Target: HECT domain-containing protein, from Acanthomorphata (possibly one domain of it): MPPDVLHGVIRQKTPTAKAVKELLMFPLNMSPLQTTVARYLKRYLGEVDMCKLQLFLRFCTGSNLIEEKIEVEFIETSEFQRRPQSHTCSSILKLPLCYHNYPELRSDFNSILTSSVWVMDII

Binder, starting design: QNPSPTEEYLYYRRQIINMLRHDIRRYIKILKSYKKLVASPDPDSPENRKLIRRMKKKLIRLRKDIIEFIKALA

Folding the sequences together gives this model.
């Protein structure tokens, strides 16, 4: 296979903020709160660099490359156990609802995406 | 100093091999989860049916990607 074809395959799968946001499948009939949290997530993905986008994909799907749709489910948690979760085998992202503002969501995702615990593909 | 054409080819080939190895590991992991869920006490619940459907789709896509990477290395 020529090298330019190999490079093209790798480049096609490299994430951008737009491409990652287009993978998100939200519920059809979202509440105002769910809509707000979805907006926070989309804002986060628009603000982070490619490294964070790749970590986000790996957290959701198990791969750091553009692959497949990510189904978003909203979960109710206590504020003390507010943490995004994922089921990588089915590419499902589980988002807590109890975010009072965008910085809280950003902090939670920055924390979980840089955590050494999930790096070993814990799901 | 610029890499030679041979060095550039070997670099891209190595990246494809790494992607292939990763996809094979993911395929095996997802297959194990799929089999476990299908054999569970409640495989037909709406939630479990959704998980099974999504895992099947992912296995199909990973198989396609694995074959594509193998062809790229041929």
């Amino acid at each position: 296979m020529p090298p330019d074809v190999l490079h093209g395959v790798i480049r096609q799968k490299t994430p951008t903020a737009k491409a990652v946001k287009e993978l998100l499948m939200f519920p059809l009939n979202m509440s105002p709160l769910q809509t707000t949290v979805a907006r926070y997530l989309k804002r986060y993905l628009g603000e982070v660099d490619m490294c964070k986008l790749q970590l986000f994909l790996r957290f959701c799907t198990g791969s750091n490359l553009i692959e497949e749709k990510i189904e978003v489910e909203f979960i109710e948690t206590s504020e003390f156990q507010r943490r995004p979760q994922s089921h990588t085998c089915s590419s499902i992202l589980k988002l807590p609802l109890c975010y009072h503002n965008y910085p809280e969501l950003r902090s939670d995702f920055n924390s979980i995406l840089t955590s050494s615990v999930w790096v070993m593909d814990i799901i | 100093q610029n890499p030679s054409p041979t060095e550039e080819y070997l670099y891209y080939r190595r990246q494809i091999i790494n992607m292939l190895r990763h996809d094979i590991r993911r395929y095996i992991k997802i297959l194990k989860s799929y089999k476990k869920l299908v054999a569970s006490p409640d495989p037909d619940s709406p939630e479990n049916r959704k998980l099974i459907r999504r895992m099947k789709k992912k296995l199909i896509r990973l198989r396609k990607d694995i074959i594509e990477f193998i062809k790229a290395l041929a």

No laboratory measurement was used here; the structures and the effects on binding alike are computational predictions.

### Candidate 1: K50N, L51N, A72W

The first candidate carried three substitutions, all in helix 2 of the binder. K50 formed salt bridges with target E71 and E73, L51 made marginal contact with target H87, S90 and I92, and A72, near the end of the helix, only grazed target M1 and L6. Model output for K50N, L51N, A72W: essentially unaltered binding to the target. The starting design therefore remained the current lead. In the model, N50 kept a hydrogen bond to E71 but no salt bridge, the backbone of N51 hydrogen-bonded to S90, and W72 lay against M1 and L6. Elsewhere, binder I16 lost its contact with target I10, and binder D65 lost its salt bridge with target K13. Asparagine is uncharged, so a weaker hold on E71 and E73 may have been offset by the larger contact at 72, though the three effects cannot be separated.

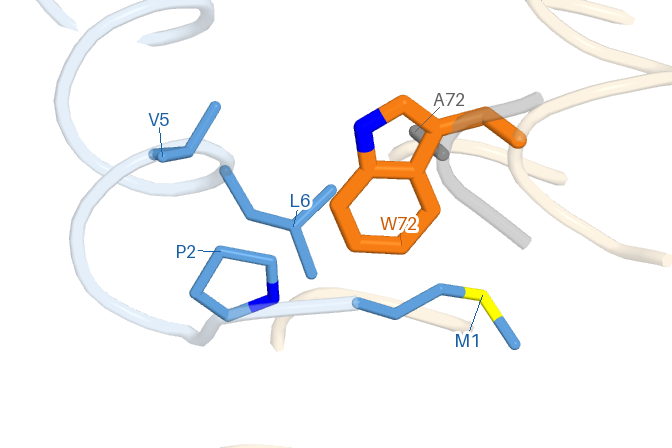
A72W, with the old side chain in gray, the new one in orange and target residues M1, P2, V5 and L6 in blue. Each close-up shows one of several predicted models, with close polar atoms joined by dashes; a bond that most other predictions lack is treated as absent in the text.

### Candidate 2: M19I, L62F

M19, in helix 1, rested against target I10 and L65. L62, in helix 2, was only in slight contact with target E67. The M19I, L62F variant of the binder was predicted to lose affinity, and the current lead was kept. The model did not settle on a trustworthy placement for this variant, so there are no new contacts to interpret. Either substitution, or the pair together, could be responsible.

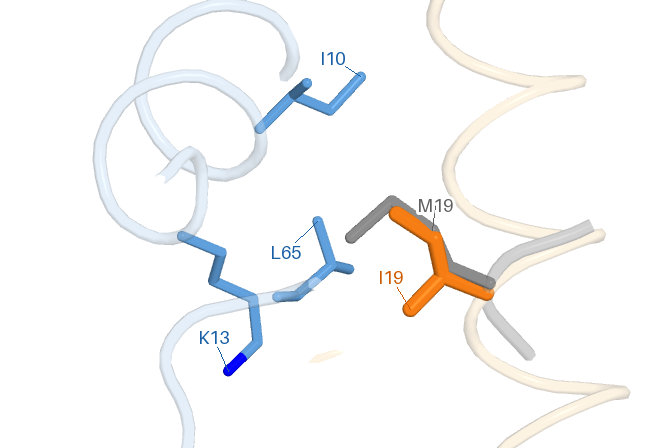
M19I, shown with target residues I10, K13 and L65.

### Candidate 3: Y9T, I30T, K50R

Y9 and I30 are both in helix 1: the first lay against target P3 and L6, the second against target C89. K50, in helix 2, held its salt bridges with target E71 and E73. It was Y9T, I30T, K50R that was being evaluated, and the resulting binder was predicted to be a tighter binder of the target than the running best. All three substitutions were carried forward in a new lead. The local contacts do not explain this: T9, T30 and R50 each touched their former partners only lightly, and the salt bridges at position 50 were absent from this model. Elsewhere, binder R54 came to rest against E71 and binder K58 against C89. Those gains may have helped, but no single substitution can be credited.

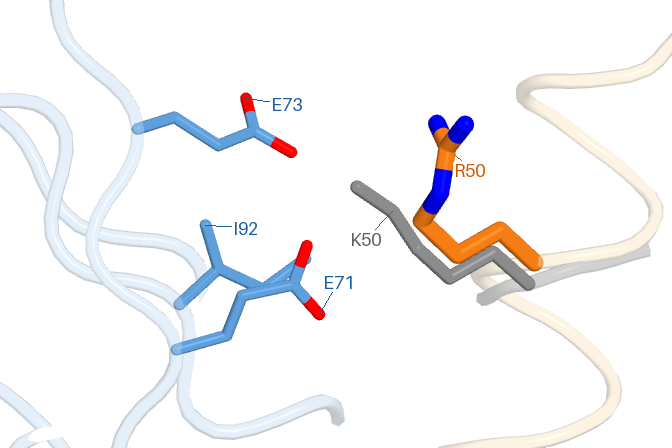
K50R, shown with target residues E71, E73 and I92.

### Candidate 4: A72L

This single substitution returned to position 72, where the lead's small alanine made only slight contact with target M1 and L6. Model output for A72L: improved binding to the target. The substitution was carried forward. L72 now sat against M1, L6 and V9, and binder M19 gained contact with target K13, while binder Y12 lost a hydrogen bond to target H7. The likely reason is size and polarity: leucine offers more nonpolar surface than alanine to a largely nonpolar patch.

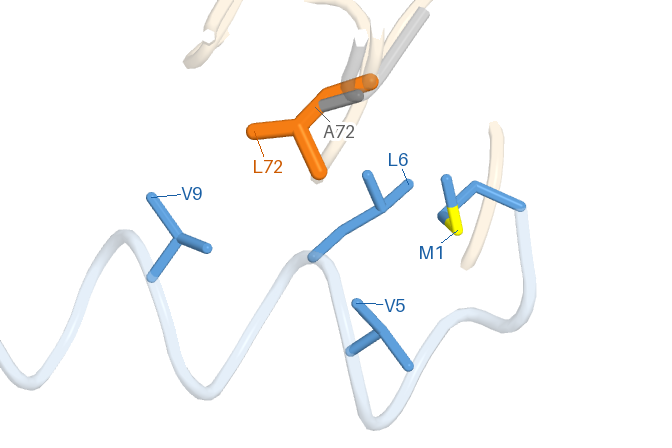
A72L, shown with target residues M1, V5, L6 and V9.

### Candidate 5: E8N, K58I, E68D

E8, in helix 1, made slight contact with target P3. In helix 2, the side chain of K58 hydrogen-bonded to the backbone of target T61 and T88 and to S91, formed a salt bridge with target E68, and lay against C89. The binder's own E68 had no lasting contact with the target. The E8N, K58I, E68D variant of the binder was predicted to keep its affinity, near enough, and the lead did not change. I58 rested against target E68 and S90, while N8 and D68 touched nothing consistently. Isoleucine cannot form the salt bridge or the side-chain hydrogen bonds that lysine made. New contacts elsewhere, from binder I16 to target V9 and from binder R26 to target T61, may have compensated, but the model does not settle the point.

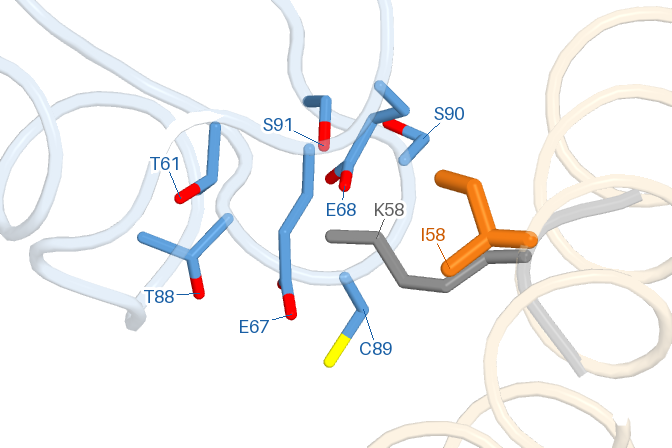
K58I, shown with target residues T61, E67, E68, T88, C89, S90 and S91.

### Candidate 6: R26T, F69E, K71W

R26, in helix 1, hydrogen-bonded to the backbone of target T61, lay against G62 and S63, and formed a salt bridge with E67. In helix 2, F69 sat against target K13 and K71 made slight contact with M1. It was R26T, F69E, K71W that was being evaluated, and the resulting binder was predicted to be a far looser binder of the target than the running best. None of the three was kept. T26 retained only a hydrogen bond to the backbone of G62, E69 had no lasting contact, and W71 still touched M1 only lightly. Threonine is short and uncharged, so the lost salt bridge with E67 probably contributed, but the share due to each substitution is unknown.

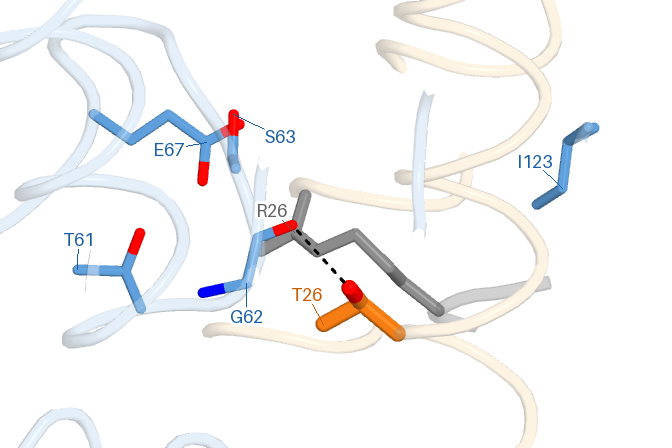
R26T, shown with target residues T61, G62, S63, E67 and I123.

### Candidate 7: T9N

The lead's T9, in helix 1, was in slight contact with target M1, P3 and L6. Model output for T9N: impaired binding to the target. T9 stayed in the lead. N9 actually settled more firmly against P3, while binder M19 lost its contact with target K13. Asparagine is more polar than threonine and may suit these nonpolar neighbors less well, but the contacts explain the result only weakly.

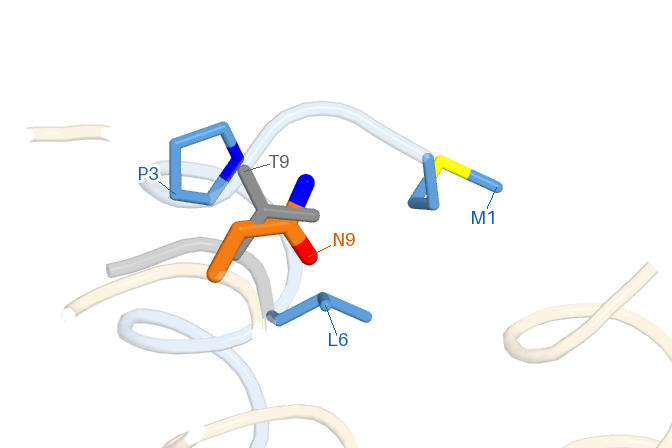
T9N, shown with target residues M1, P3 and L6.

### Candidate 8: R26K, K29A

Both positions are in helix 1. R26 had its hydrogen bond to the backbone of target T61, its contact with G62 and S63, and its salt bridge with E67; K29 lay against target C89. The R26K, K29A variant of the binder was predicted to lose affinity, and the lead was retained. K26 still lay against G62 and S63 and formed salt bridges with E67 and E68, but the hydrogen bond to T61 was gone. A29 only grazed C89. Lysine preserves the charge of arginine, whereas alanine is much smaller than lysine, so the reduced contact at 29 may have mattered as much as the change at 26.

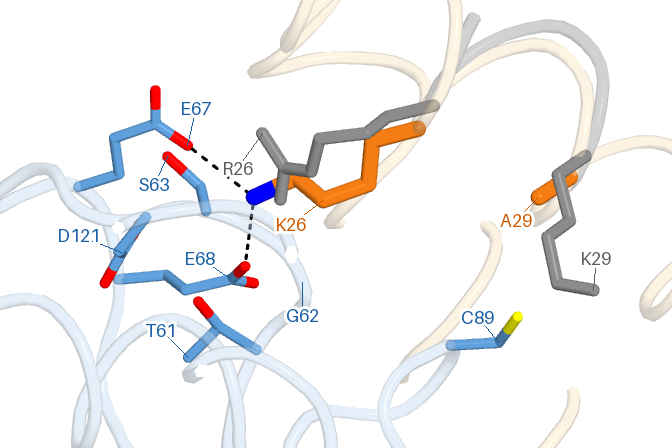
R26K and K29A, shown with target residues T61, G62, S63, E67, E68, C89 and D121.

### Candidate 9: Y12T, T30W

Y12, in helix 1, lay against target P3, L6, H7 and I10. T30, further along the same helix, made slight contact with target C89. It was Y12T, T30W that was being evaluated, and the resulting binder was predicted to be a much looser binder of the target than the running best. The lead stood. No reliable placement emerged from the model, so the new contacts are unknown. Threonine is far smaller than tyrosine, and the lost aromatic surface is a plausible factor, but the tryptophan at 30 cannot be excluded.

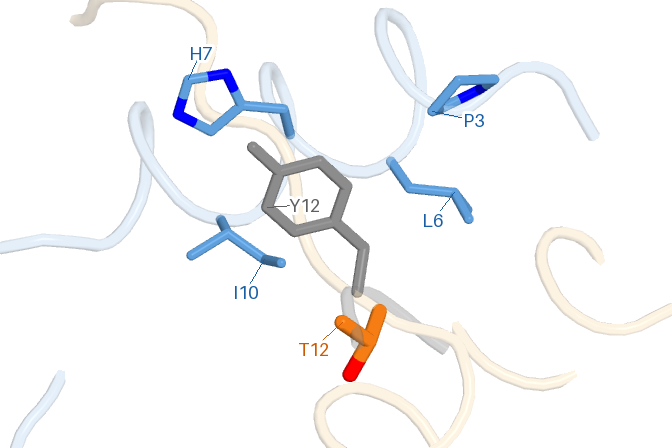
Y12T, with the variant laid onto the earlier design's pose and target residues P3, L6, H7 and I10 shown.

### Candidate 10: R26K, K58L

This candidate joined R26K, in helix 1, with K58L, in helix 2. R26 held target T61, G62, S63 and E67 as before; K58 had its hydrogen bonds to T61, T88 and S91, its salt bridge with target E68 and its contact with C89. Model output for R26K, K58L: severely impaired binding to the target. Neither substitution was kept. The binder shifted on the target's surface. K26 now met T88 and formed a salt bridge with D121, L58 rested against G62, and binder R61 lost its salt bridge with target E68. Leucine is uncharged and could not replace lysine's polar contacts, which may have helped to unseat the binder. Yet K58I was tolerated in other company, so the loss cannot be assigned to position 58 alone.

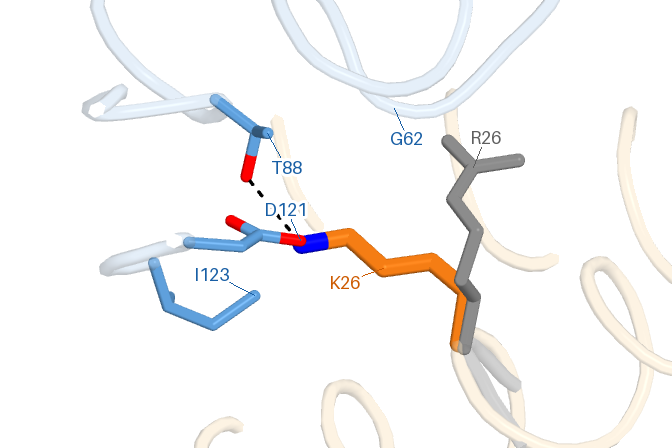
R26K, with the old binder laid onto the new pose and target residues G62, T88, D121 and I123 shown.

### Candidate 11: K58R

Here K58 was changed alone, from the same set of contacts with target T61, E68, T88, C89 and S91. The K58R variant of the binder was predicted to keep its affinity, with no meaningful difference from the lead, which was left as it was. R58 reproduced all those contacts and added a hydrogen bond to the backbone of C89. Both side chains are long and positively charged, which probably explains why they proved interchangeable in the model.

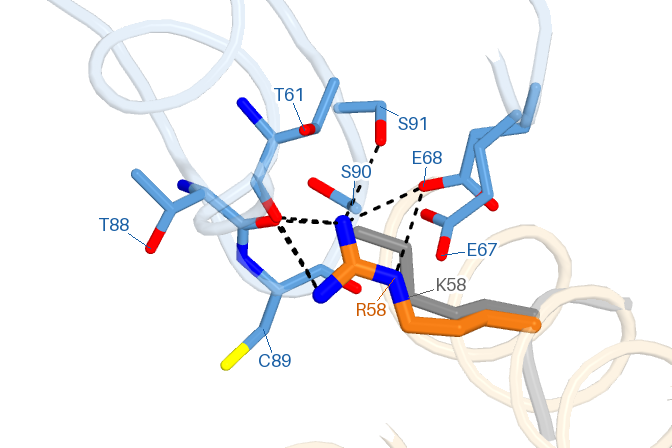
K58R, shown with target residues T61, E67, E68, T88, C89, S90 and S91.

### Candidate 12: P5Y, D65N

P5, in the loop before helix 1, had no lasting contact with the target. D65, in helix 2, sat close to target E67, a residue of the same negative charge. It was P5Y, D65N that was being evaluated, and the resulting binder was predicted to be a tighter binder of the target than the running best. Both substitutions were carried forward. Y5 still touched nothing consistently, while N65 formed a hydrogen bond to E67. Removing a negative charge beside E67 probably eased a repulsion, although the two substitutions were never tested apart.

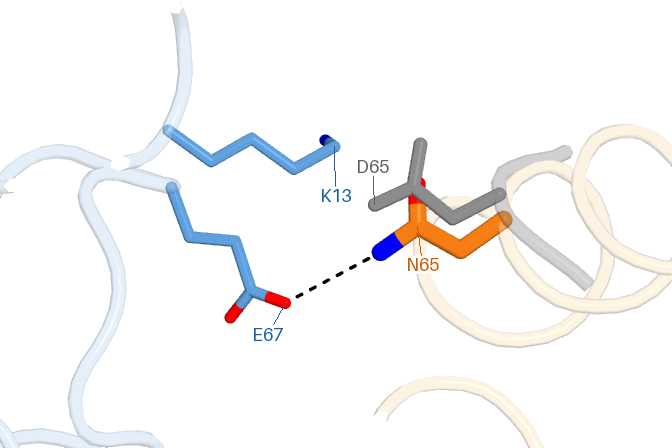
D65N, shown with target residues K13 and E67.

### Candidate 13: Y12D, L51F

Y12 again lay against target P3, L6, H7 and I10, and L51, in helix 2, made slight contact with target H87, S90 and I92. Model output for Y12D, L51F: impaired binding to the target. The lead was unchanged. D12 kept contact only with H7 and I10, whereas F51 gained firmer contact with H87 and I92. A small, charged aspartate is a poor match for nonpolar neighbors such as L6 and I10, and this may have outweighed the gain at 51.

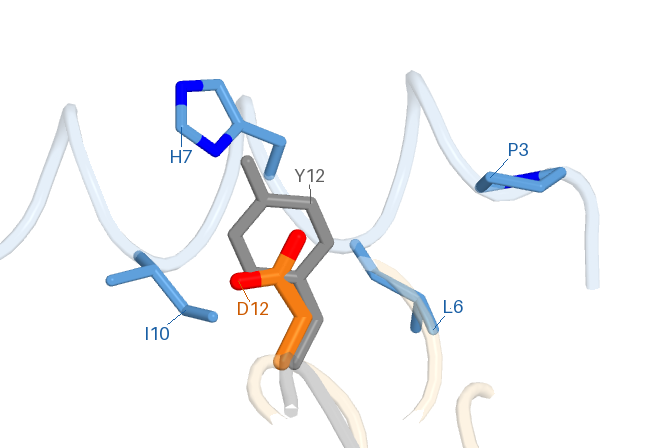
Y12D, shown with target residues P3, L6, H7 and I10.

### Candidate 14: R54G, K58W, L72K

All three positions are in helix 2. R54 formed a salt bridge with target E71, hydrogen-bonded to the backbone of S90 and S91, and lay against E71, S90 and I92. K58 held its polar network around target E68, and L72 sat against M1, L6 and V9. The R54G, K58W, L72K variant of the binder was predicted to lose a great deal of affinity, and the lead was kept. The model gave no dependable placement. Glycine has no side chain with which to replace arginine's contacts, but three important positions changed at once and their effects cannot be divided.

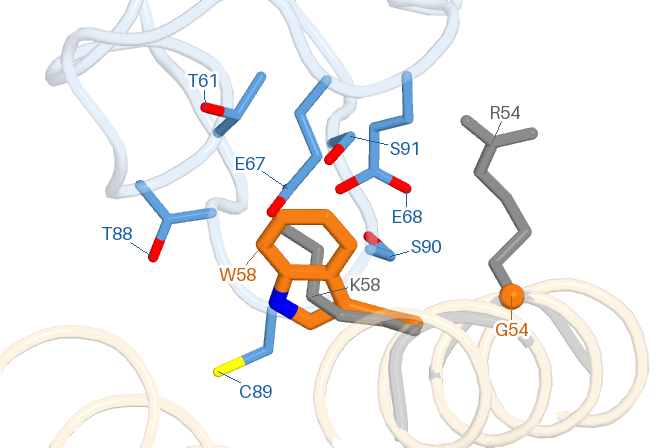
K58W and R54G, with the variant laid onto the earlier design's pose and target residues T61, E67, E68, T88, C89, S90 and S91 shown.

### Candidate 15: R50K

In the current lead, R50 in helix 2 formed salt bridges with target E71 and E73. It was R50K that was being evaluated, and the resulting binder was predicted to be about as tight a binder of the target as the running best. R50 was retained. K50 formed the same two salt bridges, as expected if positive charge is what counts here.

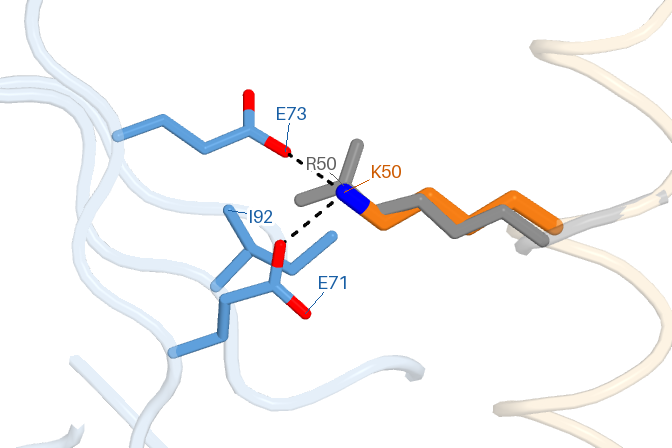
R50K, shown with target residues E71, E73 and I92.

### Candidate 16: L72Y

L72 lay against target M1, L6 and V9. Model output for L72Y: impaired binding to the target. Leucine was kept. Y72 touched the same three residues, so the list of contacts does not account for the loss. Tyrosine is larger and carries a polar hydroxyl, and may fit this nonpolar patch less comfortably.

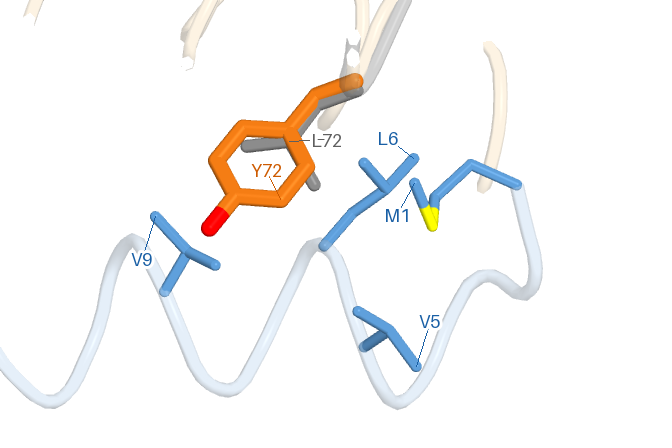
L72Y, shown with target residues M1, V5, L6 and V9.

### Candidate 17: N18R

N18, in helix 1, made only slight contact with target I123. The N18R variant of the binder was predicted to keep its affinity, to within a negligible difference, and the lead was not replaced. R18 had no lasting contact with the target. With so little contact at stake, a small effect is unsurprising.

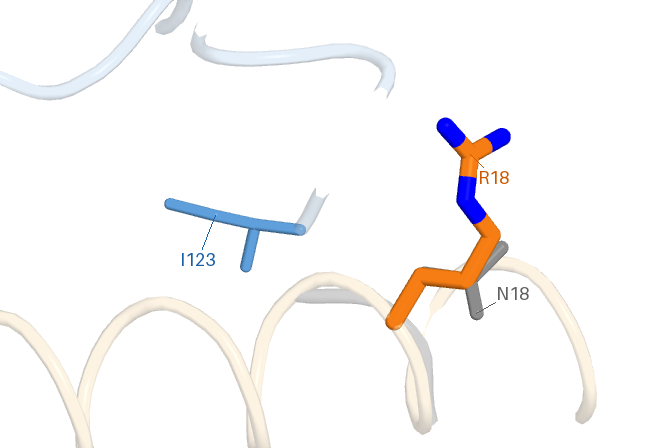
N18R, shown with target residue I123.

### Candidate 18: R50K, M55K

R50 held its salt bridges with target E71 and E73, and M55, also in helix 2, rested against target C89 and S90. It was R50K, M55K that was being evaluated, and the resulting binder was predicted to be a looser binder of the target than the running best. Neither substitution was adopted. K50 kept both salt bridges, but K55 only grazed C89 and S90, and binder R54 lost its contact with E71. Because R50K alone had made no real difference, M55K is the likelier cause: a charged lysine is a poor substitute for a nonpolar methionine at this contact.

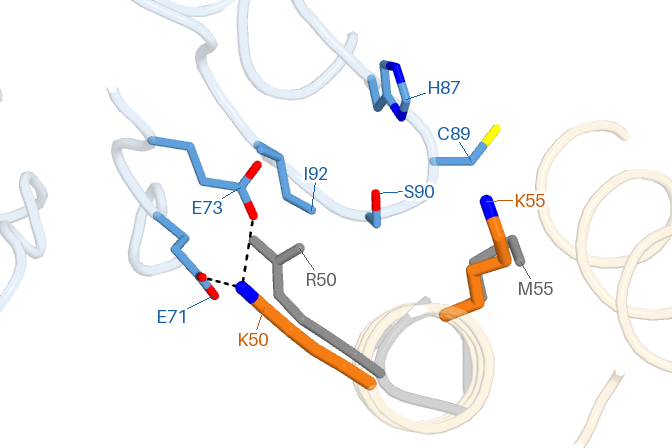
R50K and M55K, shown with target residues E71, E73, H87, C89, S90 and I92.

### The final design

The best design overall was the lead that emerged from candidate 12. It differs from the starting design by P5Y, Y9T, I30T, K50R, D65N and A72L, and was predicted to bind far better than that starting point.

Final design: QNPSYTEETLYYRRQIINMLRHDIRRYIKTLKSYKKLVASPDPDSPENRRLIRRMKKKLIRLRKNIIEFIKLLA

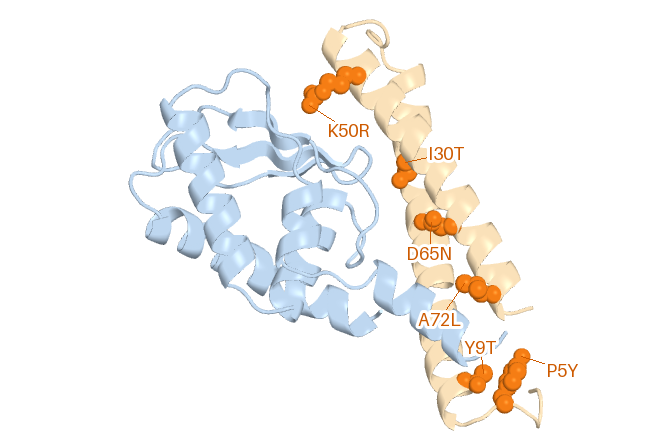
The whole final complex, with the target in pale blue, the binder in pale orange and the side chains that differ from the start as orange spheres.

### What this target favors in a binder

The predictions favor a binder that matches two kinds of surface. The first is nonpolar, around target M1, P3, L6, V9 and I10. Position 72 favored leucine: it outperformed alanine and tyrosine in single substitutions. Position 12 appears to want its tyrosine, since both candidates that replaced it did worse, though each carried a second change. At position 9, threonine was preferred to asparagine.

The second surface is acidic, formed by target E67, E68, E71 and E73. Position 50 favored a positive charge, with lysine and arginine equivalent. Position 58 accepted either of those as well; isoleucine was tolerated in one combination, while leucine and tryptophan appeared only in candidates that did far worse. Arginine at 26 looks valuable, because every candidate that changed it lost predicted affinity, always alongside another substitution. R54 makes many contacts, but it was replaced only within a triple change. At 65, a neutral asparagine beside E67 seems preferable to aspartate, with the reservation that P5Y arrived with it.

Between these surfaces, near target C89 and S90, position 55 favored nonpolar methionine over lysine. The things to avoid, on these predictions, are negative charge facing the acidic patch, charged side chains in nonpolar contacts, and the loss of long, positively charged side chains that reach the target's glutamates.